# Fitting a nanobody to a DUF2019 protein

The target is a DUF2019 domain-containing protein from Rhodopseudomonas, and the binder is a nanobody. Every structure and every binding effect described here was computed; nothing was measured at the bench.

Target sequence: MSGTSNSTMTAGELLDRYIELSIQQGTAIDLSDGSQINRLGSKIFRINDELKSRSGDQRRILFGLLSHQNPYVRYNAATSLIRIFPVEARNVLQTIADSKWYPLAGHAGMYLHMLDTRIVNWPKPGSAD

Starting nanobody: QVQLVESGGGLVQTGDSLRLSCAASGRTSSIGAMGWFRQAPGKERELVAAISTENGRAYYADFAKGRFTISRDNAKNMLYLRMSSLKPEDTAVYYCAAMLRTSDGELLGSLMYWGQGTQVTVSS

Structure prediction before any mutation:
Amino acid sequence: MSGTSNSTMTAGELLDRYIELSIQQGTAIDLSDGSQINRLGSKIFRINDELKSRSGDQRRILFGLLSHQNPYVRYNAATSLIRIFPVEARNVLQTIADSKWYPLAGHAGMYLHMLDTRIVNWPKPGSAD
Amino acid sequence: QVQLVESGGGLVQTGDSLRLSCAASGRTSSIGAMGWFRQAPGKERELVAAISTENGRAYYADFAKGRFTISRDNAKNMLYLRMSSLKPEDTAVYYCAAMLRTSDGELLGSLMYWGQGTQVTVSS
């Protein structure tokens, strides 16, 4: 799959790569390797954007990742799904923030604060996408 | 991409003030939030403060409230952390971070970009 464009990958292939990259990013976060964190984040963004652009917003396939054993996978999936499954995604983020498992708990706390202050687009009650 | 470069760290005494700076460059129009984290020796990296680039609302960790002020200069793409009444327990590497938003305004955690850090050492 090296060098393969995201646009040519199946949803299942994108899901597997999303998991793989999230786990690698978690290792980089634990090692405080900022350049790897940033590089991996850009790759995960492009998968998110590809899934979002597909008919019906295929980010929905990430839903099962909200219960993944790896907390970095859960964190990334929650941020990808916050507008689609806001209750479920927020519960995951809140659990991580309350866990005191730093640095990820700090990331989740910052993210939730930004949502609560309306810094990000939060789905309106009853709005249709 | 976004690049973040911190500066302003150094050795200071208990009770001193210090201002950290973070210069953002690259696709800075995509930045939706910025913040400061710190990591003391043998400890996990922790959130210090964060600020929205849209409305300027700020968040502070409990240990920072009343002593630290986060601010941003939108025209210069600069993030600041003014630290006052510094204590030895504030000794840490301080990291600038930015959360990017997608073109339709979503803030994604996987889009958190980091600088290389600046050392702050507070002596007795």

Residues are numbered sequentially along each chain, not by an antibody scheme.

The site poses a mixed chemical problem. Target residues I37, I44, F45, M110 and M114 offer greasy surface, while K52, R83 and R118 bring positive charge, and S42, T79 and T117 can hydrogen-bond. A binder must serve all three. The starting nanobody did much of this with its third loop, CDR3: L108 and L111 packed on target F45, and D104 and E106 faced target K52. CDR2 reached target T117 and H113. Each variant below was built on the incumbent, the best design so far.

## R57H, M99S and M112Q

Together, these CDR2 and CDR3 mutations were predicted to impair binding, so the incumbent stayed. R57 had hydrogen-bonded to the backbone of target T117, but H57 made no steady contact. M99 had packed on target M110 and Y111, and M112 on H107 and M110; S99 and Q112 made only slight contacts. Replacing two greasy side chains with polar ones probably weakened the hold on M110, though the whole pose also shifted.

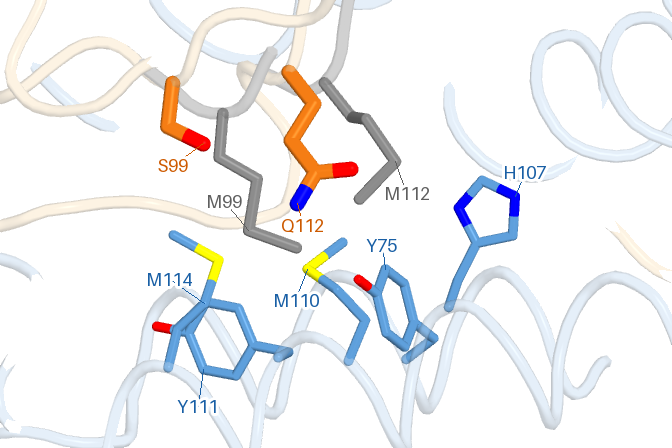
M112Q and M99S near target H107, M110 and M114, with the old side chains gray, the new ones orange and the target's residues blue. Throughout, dashed lines are the polar contacts of just the one model drawn; the text goes by what most predictions agree on, which may be fewer bonds.

## G32W, R101K and G109M

This trio, one mutation in CDR1 and two in CDR3, was also predicted to impair binding and was dropped. Neither W32 nor K101 found a steady partner. At 109, the glycine's backbone hydrogen bond to target T79 disappeared, and M109 merely brushed N76 and T79. E106 also lost its contact with target R83. The bulk added at 109 may have contributed.

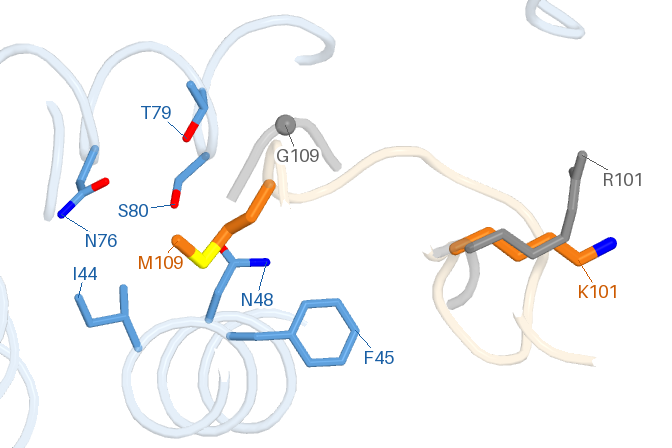
G109M and R101K near target F45, N76 and T79, with the old binder laid onto the new pose.

## E54L

This single CDR2 mutation was predicted to leave binding about the same, and the incumbent was kept. E54 had only grazed target I119; L54 grazed I119 and V120. With so little contact before or after, exchanging a charged side chain for a greasy one probably had little to act on.

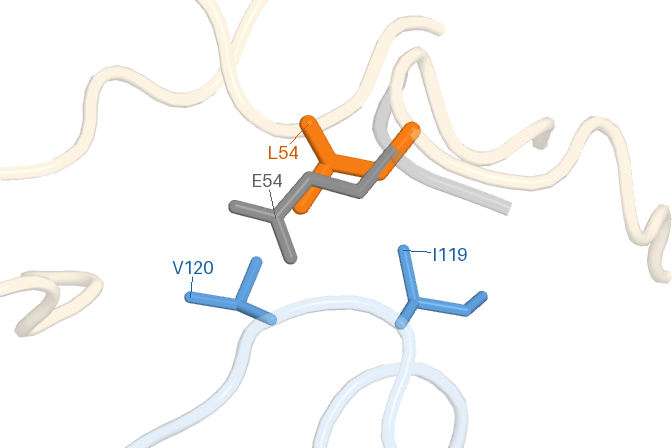
E54L beside target I119 and V120.

## G32L, G109N and Y113Q

The combination was predicted to impair binding severely, and the incumbent stood. Before the change, G109 made its backbone hydrogen bond to target T79, while Y113 packed on N38 and hydrogen-bonded to S42. The new complex was not modelled reliably enough to read contacts from, so the cause remains open.

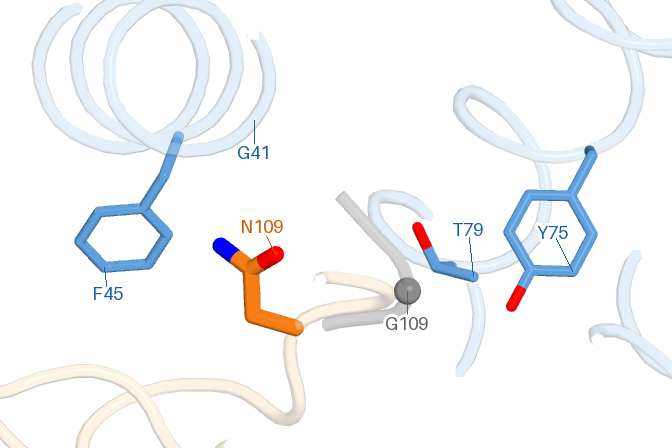
G109N near target G41, F45, Y75 and T79.

## A33V

Swapping one small greasy residue for a slightly larger one in CDR1 was predicted to make no real difference to binding. The incumbent kept A33. Both A33 and V33 packed on target M114, which fits the flat result: the chemistry was unchanged.

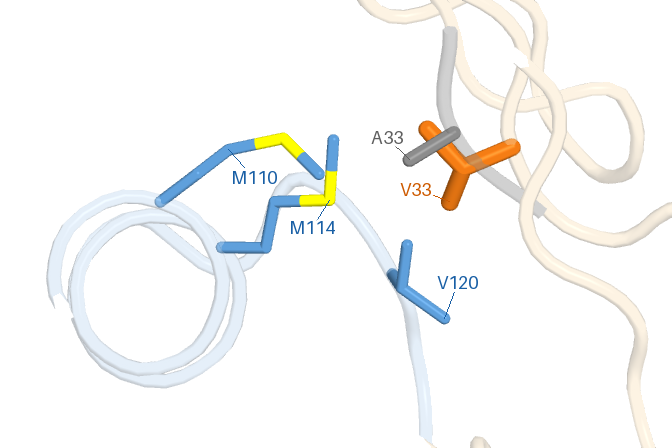
A33V against target M110, M114 and V120.

## R57S, R101L and L111Q

These mutations were jointly predicted to improve binding, and all three entered the new incumbent. In CDR2, S57 still packed on target T117 and now hydrogen-bonded to H113. In CDR3, Q111 kept its packing on F45 and added a hydrogen bond to the backbone of S42, while L101 only skimmed R118. Elsewhere, E54 formed a salt bridge with R118, and the backbone of G105 hydrogen-bonded to the same residue. Some contacts were lost, including L107 on V120. A likely benefit of Q111 is that it can both pack and hydrogen-bond, but the trio was not separated.

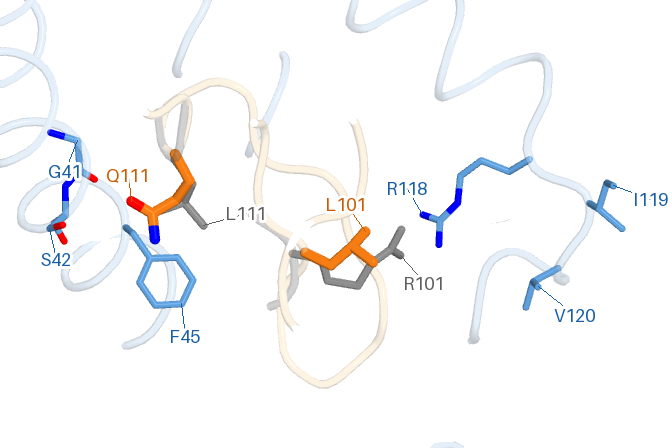
L111Q and R101L near target S42, F45 and R118.

## Y59P

Tested alone in CDR2, this mutation was predicted to impair binding, leaving the incumbent unchanged. Y59 had packed on target H113; P59 packed on I119 instead. Framework contacts weakened too, with F37 leaving H107 and Q39 losing its hydrogen bond to S32. Proline has no aromatic ring to set against H113, which may explain part of the loss.

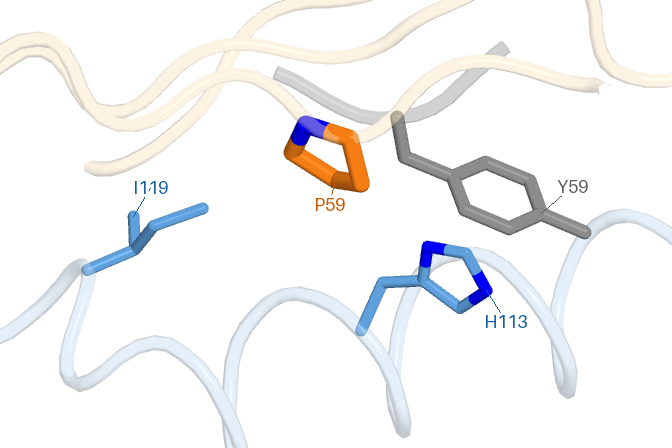
Y59P near target H113 and I119.

## I51V, D104N and E106D

As a set, these were predicted to impair binding, and none was kept. V51 grazed target M114 just as I51 had. The larger changes were in CDR3: D104 lost its salt bridges with K52 and R83 on becoming the neutral N104, and D106 kept R83 but gave up K52 and R59. The salt bridge between E54 and R118 also vanished. Less negative charge facing a positive patch is a plausible reason.

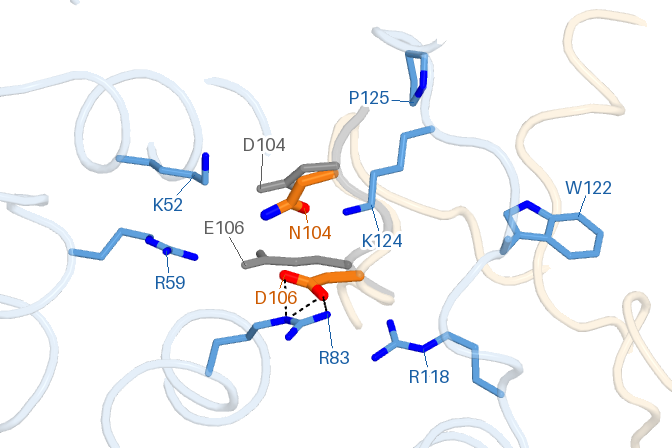
E106D and D104N near target K52, R59 and R83.

## S52R, T102Y and G105L

This group was predicted to impair binding badly, so the incumbent held. R52 in CDR2 gained packing on target M114 and a hydrogen bond to T117, but placed its positive charge close to that of R118. In CDR3, Y102 lost T102's packing on F45, and the backbone bond at 105 moved from R118 to Y111. Framework residues F37 and L47 both lost M110. Repulsion between the two arginines may have outweighed R52's new contacts.

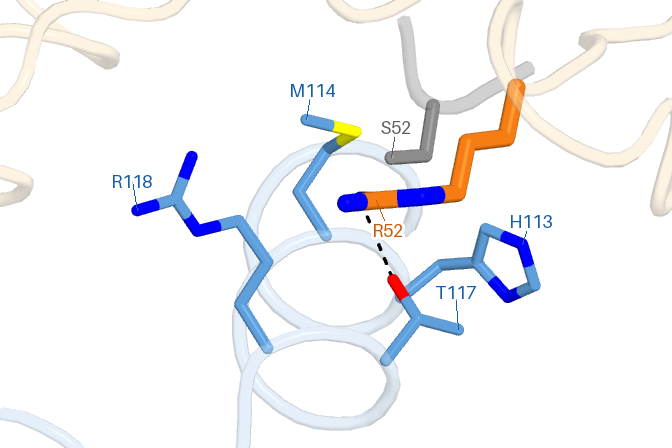
S52R near target M114, T117 and R118.

## G105I

On its own, this CDR3 mutation was predicted to impair binding severely, and G105 remained in the incumbent. The glycine's backbone hydrogen bond to target R118 was lost, and I105 found no steady contact. S57 also let go of H113 and T117. Isoleucine is much bulkier than glycine, so crowding is a reasonable suspicion.

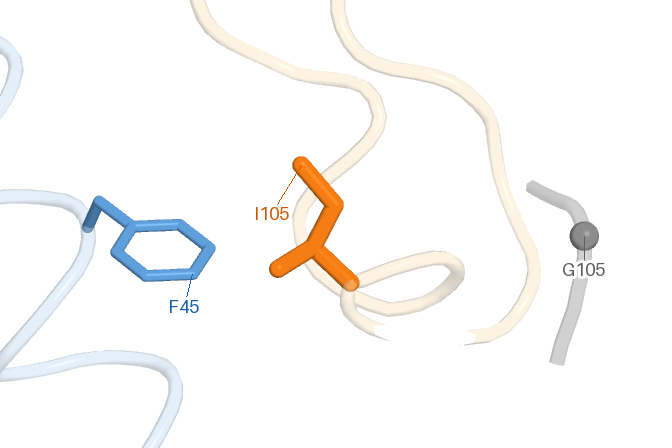
G105I near target F45, with the old binder laid onto the new pose.

## N55W

This lone CDR2 mutation was predicted to impair binding, and the incumbent retained N55. The asparagine side chain had hydrogen-bonded to the backbone of target T117 and packed on I119. W55 packed on T117 without that bond, and the pose shifted. Other losses included the salt bridge from E54 to R118. Tryptophan's size probably made it a poor stand-in for a compact polar residue.

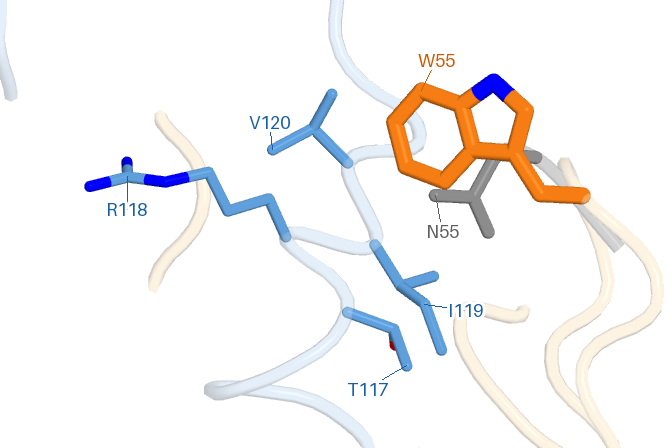
N55W near target T117, R118 and I119.

## G109D

A single aspartate in CDR3 was predicted to impair binding, so it went no further. G109 had lightly touched target Y75, T79 and Y111, whereas D109 only grazed F45. L107 lost its backbone hydrogen bond to Y111 and its packing on M114. A charged side chain gains little from a greasy neighbor such as F45, which may be part of the problem.

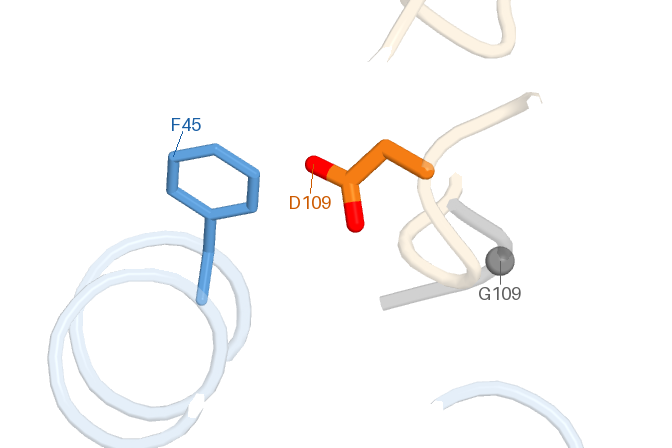
G109D near target F45, with the old binder laid onto the new pose.

## G105D, S110D and Y113F

Together, these three CDR3 mutations were predicted to impair binding, and the incumbent was unchanged. D105 lost the backbone hydrogen bond to target R118. D110 packed on F45 where S110 had packed on I44. F113 still packed on N38 but lost the hydrogen bond to S42, as expected for a side chain without tyrosine's hydroxyl. Which change mattered most cannot be told.

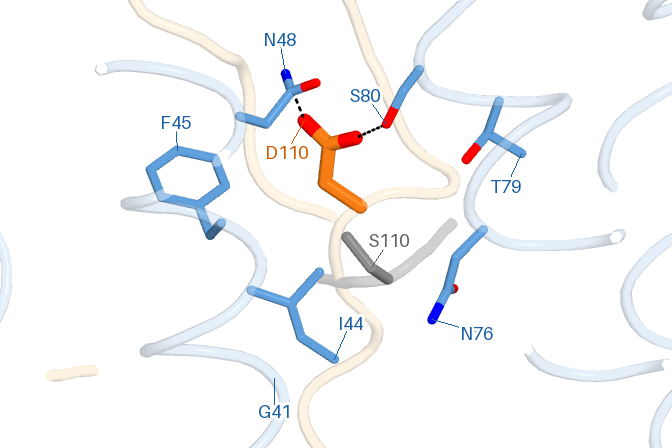
S110D near target I44, F45 and T79.

## N55Y, E106Y and Y113I

The trio was predicted to impair binding by a wide margin, and the incumbent survived. Y55 lost the hydrogen bond to the backbone of target T117. Y106 still packed on R83 but made no salt bridge with K52, R59 or R83. I113 barely met N38 and lost S42. Losing the negative charge at 106 probably hurt, since neutral tyrosine cannot replace it, but the other changes may have done as much.

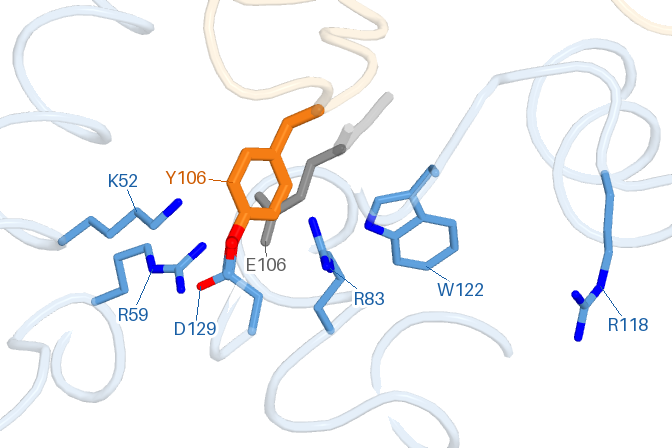
E106Y near target K52, R59 and R83.

## S110Y

This one CDR3 mutation was predicted to improve binding, and Y110 joined the incumbent. S110 had packed only on target I44. Y110 packed on I44, F45, N48 and N76, hydrogen-bonded to N48, and made a backbone hydrogen bond to Q25. T102 lost its packing on F45, but D104 and G109 gained backbone hydrogen bonds to R83 and Y75. The larger aromatic side chain likely helped by covering more of this mixed surface.

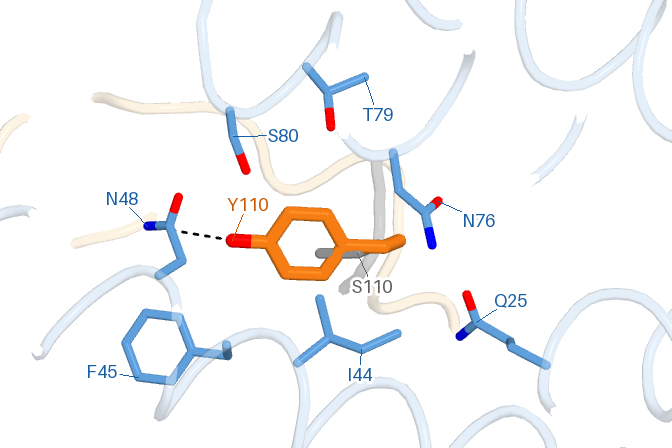
S110Y near target I44, F45, N48 and N76.

## S52N, E106D and Y110Q

These three were jointly predicted to improve binding by a large margin, and together they formed a new incumbent. N52 in CDR2 packed on target M114 and hydrogen-bonded to both T117 and its backbone. In CDR3, D106 kept R83 but lost K52 and R59. Q110 gave up the tyrosine's broad packing, yet kept the backbone bond to Q25, packed on G41 and hydrogen-bonded to T79. N52's new hydrogen bonds are a likely contributor, but no variant separated the three.

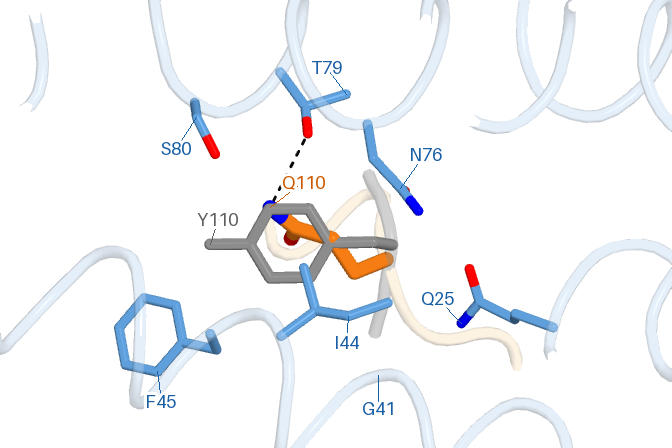
Y110Q near target Q25, G41, F45 and T79.

## The final design

That last variant was the best of the series, with binding predicted to be far better than the starting nanobody's. It carries S52N, R57S, R101L, E106D, S110Q and L111Q.

Final nanobody: QVQLVESGGGLVQTGDSLRLSCAASGRTSSIGAMGWFRQAPGKERELVAAINTENGSAYYADFAKGRFTISRDNAKNMLYLRMSSLKPEDTAVYYCAAMLLTSDGDLLGQQMYWGQGTQVTVSS

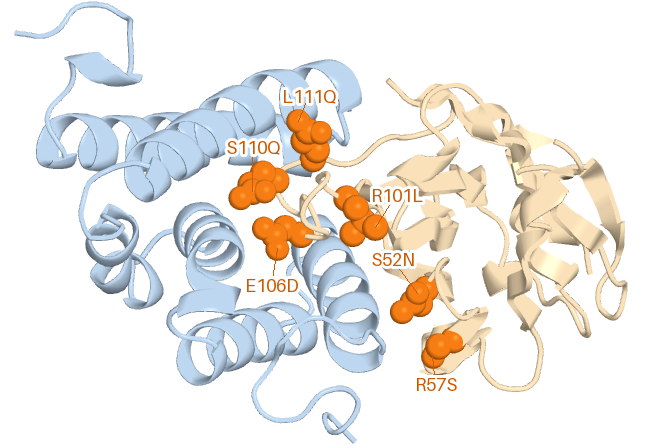
The whole final complex, with the target pale blue, the binder pale orange and the side chains that differ from the start shown as orange spheres.

## What this target wants from a binder

The predictions favor a binder that combines greasy packing, compact polar groups and well-placed negative charge. In the final model, F37, L47, M99 and M112 pack around target M110, while L108 covers F45. Polar replacements at 99 and 112 appeared only in a losing group, so keeping methionine there is sensible but not proven.

Near target T117, small polar side chains look best. N55 is worth keeping, as tryptophan alone was predicted to hurt. N52 and S57 both arrived in winning groups, while arginine at 52 belonged to a losing one, near R118. Y59 should stay aromatic beside H113; A33 tolerates valine.

Negative charge suits the arginines. Position 106 should stay acidic to meet R83: aspartate appeared in both a losing and a winning group, so it is at least compatible with strong predicted binding. D104 is a cautious keep. E54 tolerated leucine early on, but that was before its salt bridge with R118 appeared.

G105 and G109 should stay glycine: every replacement tried at either lost, including G105I and G109D on their own. Position 110 is more flexible. Tyrosine helped alone and glutamine came with the largest gain, while aspartate appeared only in a losing group. Glutamine also suits 111, where it hydrogen-bonds to S42. Above all, avoid bulk at the two glycines and added positive charge near R118.